Our target is a polymerase nucleotidyl transferase domain-containing protein from Spirosoma, possibly just one domain of it. The binding site is made of loops: one near the start of the chain, one in the middle, and a positively charged stretch near the end. Against it we have an 85-residue minibinder.

Target sequence: METILFDIRGNLQPSIRIDLSLQEIEQFFVSPFDLTSKRHELFREYKRYTLDLRSLLGRSFYQWVDGSFISNGFNPNDIDLVSFIDHNSYDEKETLIDQRFSKWSVSQHYVGVDAFTVWTYPVEHKQSAIFQADCAYWQDLFEHTRYNRNRKRFKKGFIQVNIE

Starting binder: GVVEMKQKDLAEFLEALPAGSKVKVLVESKDDGNTYPIVLEIEEKDDGYVVKNLQGKTILTLDEVLEAVDDIANDDNPPVTVKYN

Computed backbone of the complex, before any changes:
Amino acid sequence: METILFDIRGNLQPSIRIDLSLQEIEQFFVSPFDLTSKRHELFREYKRYTLDLRSLLGRSFYQWVDGSFISNGFNPNDIDLVSFIDHNSYDEKETLIDQRFSKWSVSQHYVGVDAFTVWTYPVEHKQSAIFQADCAYWQDLFEHTRYNRNRKRFKKGFIQVNIE
Amino acid sequence: GVVEMKQKDLAEFLEALPAGSKVKVLVESKDDGNTYPIVLEIEEKDDGYVVKNLQGKTILTLDEVLEAVDDIANDDNPPVTVKYN
Repeated sequence: METILFDIRGNLQPSIRIDLSLQEIEQFFVSPFDLTSKRHELFREYKRYTLDLRSLLGRSFYQWVDGSFISNGFNPNDIDLVSFIDHNSYDEKETLIDQRFSKWSVSQHYVGVDAFTVWTYPVEHKQSAIFQADCAYWQDLFEHTRYNRNRKRFKKGFIQVNIE
Repeated sequence: GVVEMKQKDLAEFLEALPAGSKVKVLVESKDDGNTYPIVLEIEEKDDGYVVKNLQGKTILTLDEVLEAVDDIANDDNPPVTVKYN
């Protein structure tokens, strides 16, 4: 179990993918903040989103979590995440996932949650290369801040959560 | 104490604080509208500042503190709020 660190700019360190449980996310990114912080409501909505998706799928999946929620900023407006879902489960539930758990529809049901979904494929599957490309895209996006007005961006960590 | 000032005035203010002062510089980001703290403990004025967000292990120059304010704010000479004791 590692301690959570932020650099002087408030970005998560080390600048790698860090494995945390839902309980550890609450411990590090919610509980240290005053009850007036939007973090408390965002975490409740994120947890509701995640447990609803777990129930829909009927099996485990994992997420990557990013954005100002995993910074040390006092009052983030949203929580950004990607859920990685086995392609067989996705095919069976595609319509409901797309209606409620991905992209534009998410914020209508889960306030402050900005979520995407990715289909996962085992390494031997013919679609494995597409999955690897998706992983590379999201990892690059989540391990950097946005460019600032001086055309600078900074490396930062992001969170992986295994939903068992 | 609590004071508001512009970034350009921050250096002089921090230099005037006695060693051992605990300081929180609150910076509002134009990028996300969020407020980020830079937590400092003033060490011997010759050597620099301790950043609490790195568990007190980082010694920074005053210029590095000012650069961080600029990077967080994403704005020219932003206002900051300084809490100190």

Every structure and effect here is computed, and none has been checked by experiment. Each mutant carries swaps in the binder and is compared with the parent sequence, meaning the best design up to that point.

## Mutant 1

We begin in the binder's second helix with p.Glu64His + p.Glu67Lys. Glu64 only grazes target Ile8, while Glu67 forms a salt bridge with target Lys152. Predicted affinity falls sharply, so we keep the parent sequence.

His64 still grazes Ile8, but Lys67 finds no steady partner, and binder Asp71 also loses its bridge to Lys152. Placing a positive charge near that lysine is the likely problem.

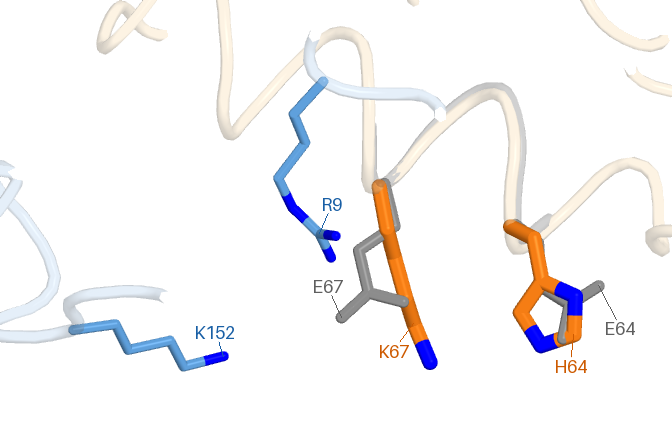
The site of p.Glu64His + p.Glu67Lys near target Arg9 and Lys152, with old side chains gray, new ones orange and target residues blue. These views use one predicted model apiece and draw its polar contacts as dashes; a bond that most other predictions lack is treated as absent in the text.

## Mutant 2

Next comes p.Glu67Ser + p.Asp71Gly. Like Glu67, Asp71 pairs with target Lys152; it also bridges to Arg9 and rests against Arg9 and Phe154. Predicted binding is greatly reduced, and we discard the pair.

No reliable binding pose emerges. Presumably the basic patch has lost its counter-charges, and glycine may also loosen the helix.

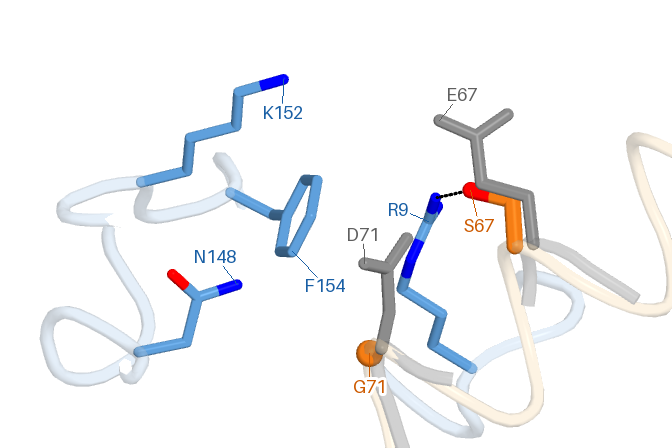
The swaps p.Glu67Ser + p.Asp71Gly, with target Arg9, Asn148, Lys152 and Phe154.

## Mutant 3

In p.Tyr36Ser + p.Asp71Trp, we change that same bridging aspartate along with Tyr36, which lies on the binder's third strand against target Gly73. This is expected to reduce affinity severely, and neither swap stays.

The placement is again uncertain. Tryptophan is bulky and cannot form salt bridges, while serine offers little packing surface, so either could be responsible.

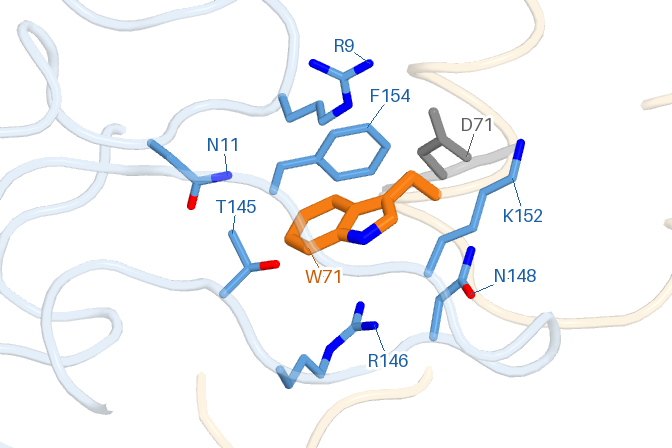
The swap p.Asp71Trp amid target residues including Arg9, Lys152 and Phe154.

## Mutant 4

Staying on that strand, take p.Asn34His + p.Pro37Thr. Asn34 nestles against target Gly73 and Asn75 and hydrogen-bonds to the backbone of Phe74 and Asn75; Pro37 leans on target Asn72. Predicted affinity drops steeply, and the parent sequence stands.

With no dependable pose, we can only infer that a histidine ring fits this backbone poorly, or that the strand needs proline's rigidity.

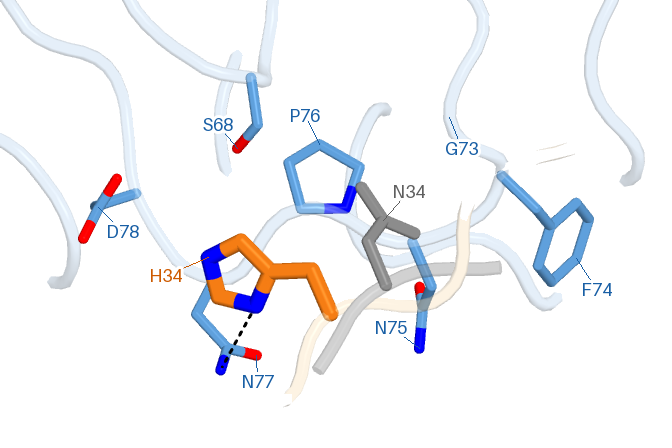
The swap p.Asn34His beside the target loop containing Gly73, Phe74 and Asn75.

## Mutant 5

Now consider p.Tyr36Asn + p.Asp76Glu. Tyr36 covers target Gly73, and Asp76, in a binder loop, brushes target Arg149. Predicted binding is reduced, so we leave these behind.

The binder shifts. Asn36 takes over the hydrogen bonds that Asn34 made to the backbone of target Phe74 and Asn75, while Glu76 remains peripheral. The strand seems to slide into a less favorable register.

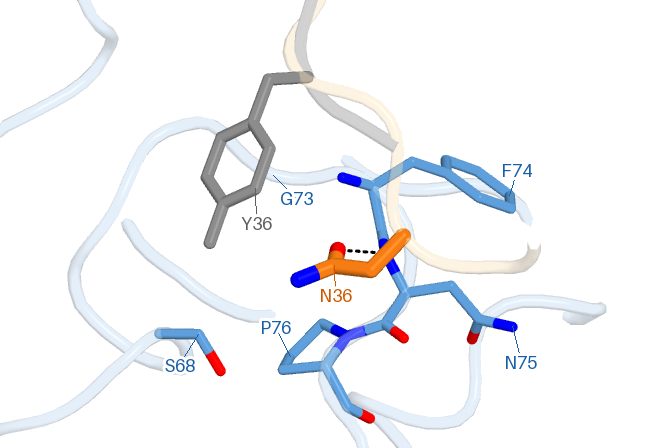
The swap p.Tyr36Asn near target Gly73 through Pro76, with the old binder laid onto the new pose.

## Mutant 6

Two loop positions change in p.Leu54His + p.Asp76Met. Leu54 has no consistent target contact, and Asp76 hardly reaches target Arg149. Predicted affinity falls a long way, and both swaps are dropped.

The complex has no trustworthy pose, something the original contacts do not explain.

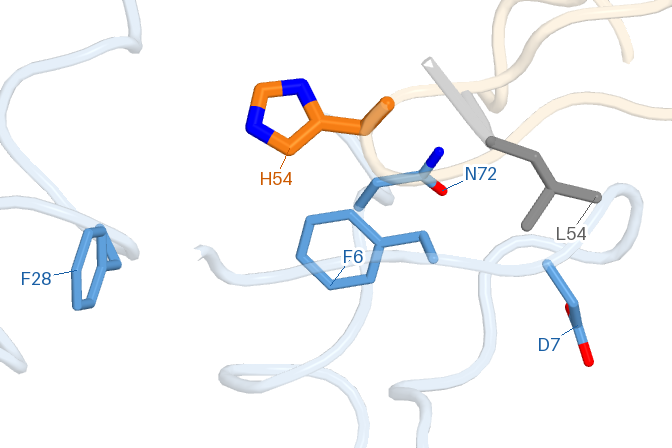
The swap p.Leu54His near target Phe6, Asp7, Phe28 and Asn72, with the mutant laid onto the earlier pose.

## Mutant 7

With p.Tyr36His + p.Ile72Leu, we alter the residues lying against target Gly73 and Arg9, respectively. Predicted binding is essentially unchanged, and we stay with the parent sequence.

His36 keeps the Gly73 contact and adds a hydrogen bond to target Asn72, while Leu72 still meets Arg9. A ring for a ring and one branched hydrocarbon for another apparently preserve the fit.

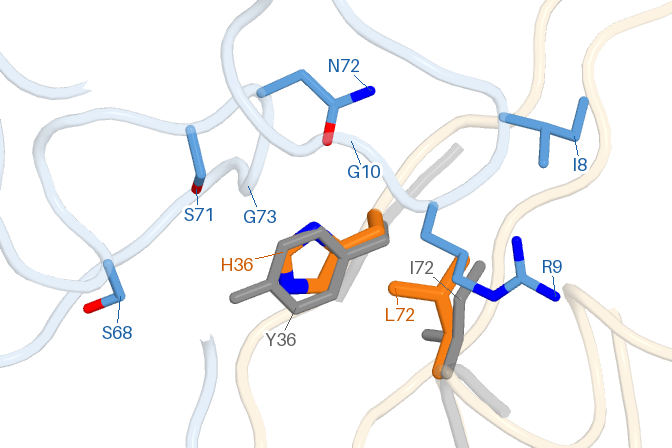
The swaps p.Tyr36His + p.Ile72Leu, with target residues including Arg9, Asn72 and Gly73.

## Mutant 8

Here we have p.Leu54Asn + p.Asn74Glu. Leu54 makes no lasting contact; binder Asn74 sits against target Asn148 and Arg149 and hydrogen-bonds to the Arg149 backbone. Predicted affinity holds level, so neither is adopted.

Asn54 also lacks a partner. Glu74 retains the old contacts and adds a salt bridge to target Arg146. Exposed salt bridges compete with water, which may be why this one brings no evident gain.

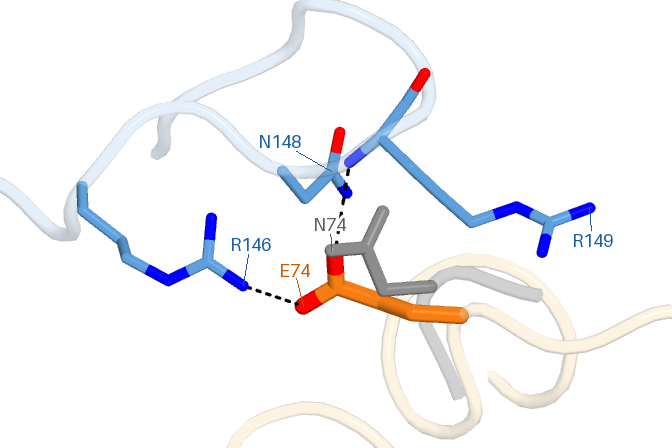
The swap p.Asn74Glu, with target Arg146, Asn148 and Arg149.

## Mutant 9

The pair p.Asp71Val + p.Asp76Asn replaces the aspartate bridging target Arg9 and Lys152, and the one skimming target Arg149. It is expected to reduce affinity greatly, and we set it aside.

Val71 still touches Arg9 and Phe154, but the salt bridges vanish, as does binder Glu67's bridge to Lys152. Asn76 stays marginal. Packing at position 71 seems a poor substitute for charge.

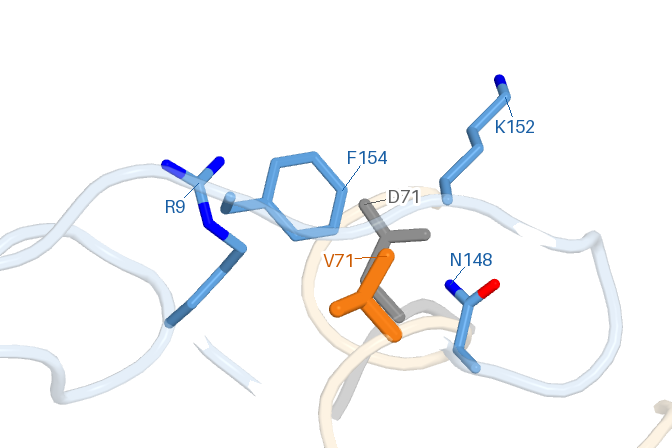
The swap p.Asp71Val, with target Arg9, Asn148, Lys152 and Phe154.

## Mutant 10

Turn to p.Tyr36Ser + p.Asp75Gln. Tyr36 rests on target Gly73, and binder Asp75 uses its backbone to hydrogen-bond with target Arg149. Predicted binding is much reduced; the parent sequence remains.

No convincing pose appears. Both mutants containing Ser36 behave this way, suggesting that the ring matters, although each carries another swap that removes a negative charge.

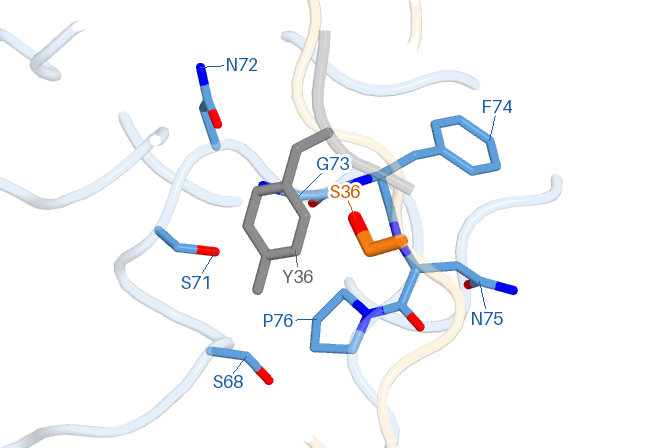
The swap p.Tyr36Ser near target Gly73 and its neighbors, with the mutant laid onto the earlier pose.

## Mutant 11

In p.Glu67Gln + p.Asn74Tyr, we change a partner of target Lys152 and the residue bonded to target Arg149's backbone. Predicted affinity falls, and we do not keep them.

Gln67 merely brushes target Asn150 and Lys152, and binder Asp71 loses its Lys152 bridge. Tyr74 stays against Asn148 but bonds to the backbone of target Arg146 instead. Both the lost charge and the lost Arg149 contact may contribute.

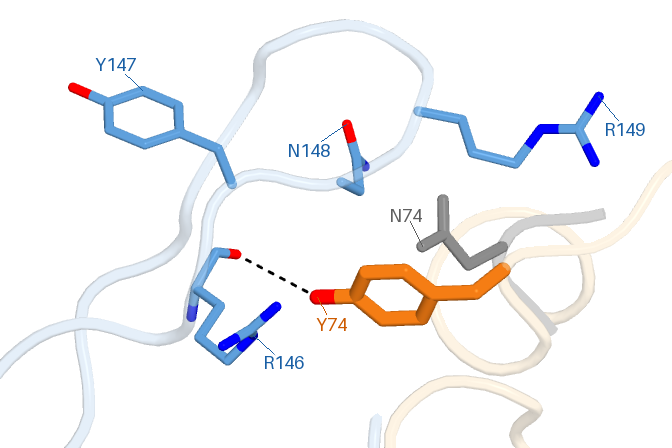
The swap p.Asn74Tyr, with target Arg146, Tyr147, Asn148 and Arg149.

## Mutant 12

Next is p.Gly56Ser + p.Asn74Asp. Gly56, in a loop, has no stable target contact, while Asn74 engages target Asn148 and Arg149. Predicted binding is improved, and this becomes the parent sequence.

Ser56 lightly touches target Leu5 and Phe6, and Asp74 keeps the packing and hydrogen bond to Arg149. Serine may steady its loop, and aspartate brings negative charge to a basic region without added bulk. We cannot say which matters more.

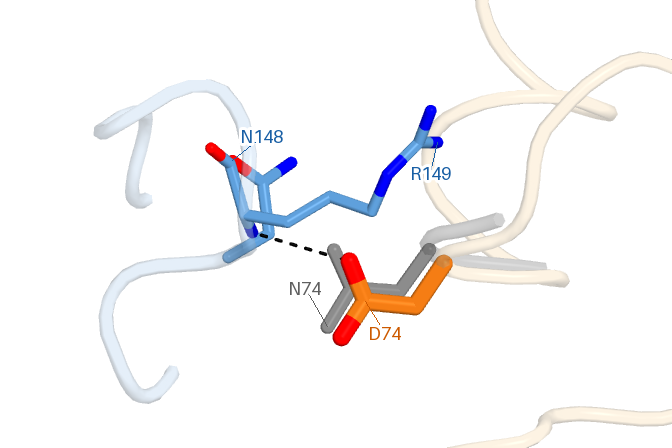
The swap p.Asn74Asp, with target Asn148 and Arg149.

## Mutant 13

On that background we try p.Pro37Asn + p.Asp70His. Pro37 touches target Asn72 and bonds to it through its own backbone; helical Asp70 bridges to target Arg149 and hydrogen-bonds to Asn150. Predicted affinity falls substantially, so both are rejected.

Asn37 keeps the backbone bond but not the packing. His70 only grazes Asn150, and binder Asp75 loses its bond to Arg149. The cost could come from either side of the interface.

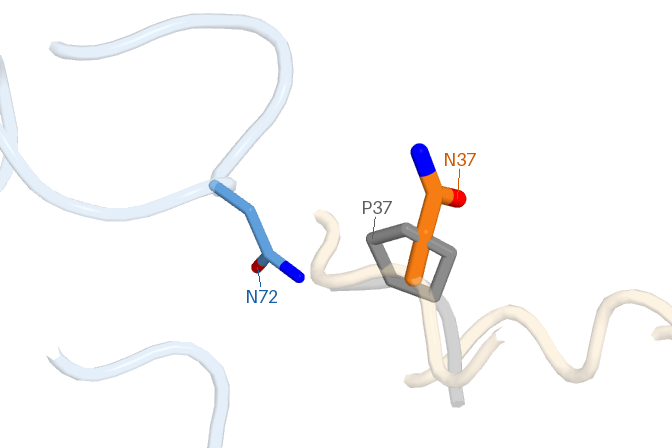
The swap p.Pro37Asn beside target Asn72.

## Mutant 14

Now take p.Ser56Ile + p.Glu67Asp. Ser56 skims target Leu5 and Phe6, and Glu67 pairs with target Lys152. Predicted binding is sharply reduced, and the parent sequence holds.

Ile56 settles against target Asp7, while binder Gln55 loses its backbone bond to Phe6 and binder Asn53 leaves target Ile8. Asp67 has no steady contact. Isoleucine may crowd the loop, and aspartate, despite its charge, is probably too short here.

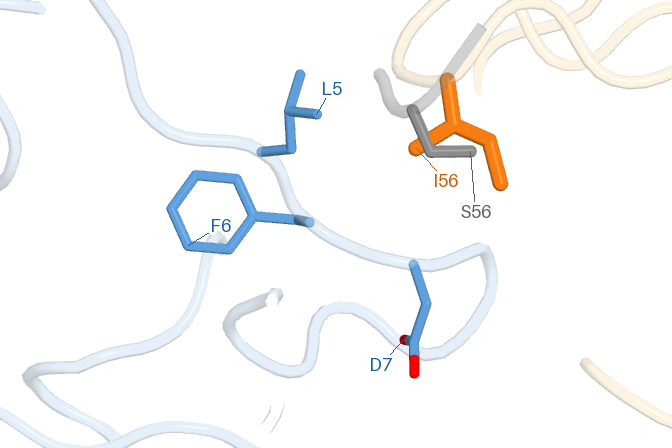
The swap p.Ser56Ile, with target Leu5, Phe6 and Asp7.

## Mutant 15

Two strand positions change in p.Asn34Asp + p.Leu60Val. Asn34 bonds to the backbone of target Phe74 and Asn75, and Leu60 presses on target Ile8. The combination is expected to enhance affinity, and we carry both forward.

Asp34 keeps those bonds and adds packing against Phe74, while Val60 barely reaches Ile8. Binder Ser56 gains a backbone bond to target Phe6. A carboxylate may suit the backbone amides better, or the smaller valine may let the loop settle closer.

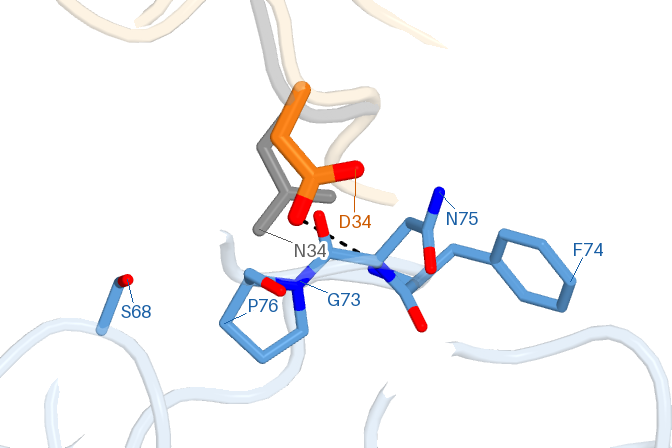
The swap p.Asn34Asp, with target Ser68 and Gly73 through Pro76.

## Mutant 16

Consider p.Val39Ile + p.Asp70Glu. Val39, on the third strand, has no regular target contact, and in this parent sequence Asp70 only brushes target Asn150. Predicted binding is about the same, so we adopt neither.

Ile39 remains unengaged, and the longer Glu70 forms a salt bridge with target Arg149. That arginine already pairs with binder Asp75, so another partner may add little.

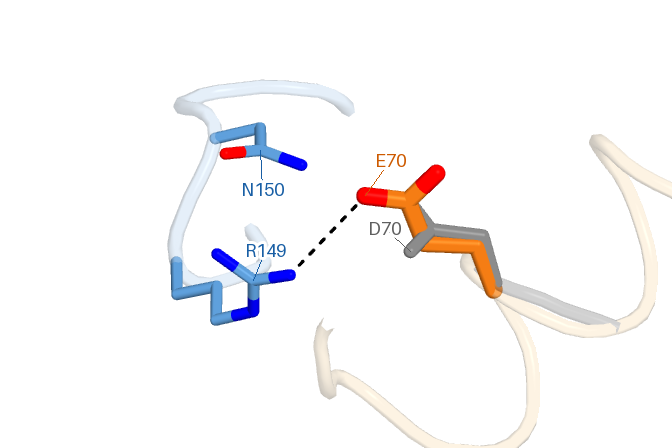
The swap p.Asp70Glu, with target Arg149 and Asn150.

## What the target wants

The best design is mutant 15, carrying p.Asn34Asp + p.Gly56Ser + p.Leu60Val + p.Asn74Asp. Its modelled interface is confident, and its predicted binding is greatly improved over the start.

Final binder: GVVEMKQKDLAEFLEALPAGSKVKVLVESKDDGDTYPIVLEIEEKDDGYVVKNLQSKTIVTLDEVLEAVDDIADDDNPPVTVKYN

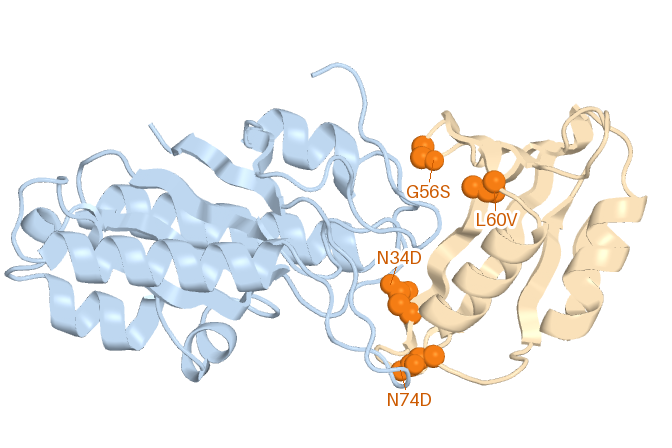
The final complex, with the target pale blue, the binder pale orange and side chains that differ from the start as orange spheres.

Because the swaps came in pairs, our lessons about single positions are inferences. Facing the target's basic residues, the predictions favor acids of suitable reach: binder Glu67 for Lys152, Asp71 for Arg9 and Lys152, Asp31 for Arg146, and Asp74 and Asp75 beside Arg149.

Along the target's middle loop, they favor a compact hydrogen-bond acceptor such as aspartate at binder position 34, Thr35's backbone paired with target Phe74, a ring at 36 and proline at 37. At the target's first loop, they favor a small serine at binder position 56, whose backbone joins Gln55's in bonding to target Phe6. Binder Ile38, Ala68 and Ile72 supply hydrocarbon packing against target Ile8 and Arg9, and valine suffices at 60.

The predictions argue against neutralizing, reversing or shortening binder Glu67, removing Asp71's charge, adding bulk at 34 or 56, or losing the ring at 36. Nor do they reward every extra salt bridge: preserving the existing charge pairs and a close backbone fit appears to matter more.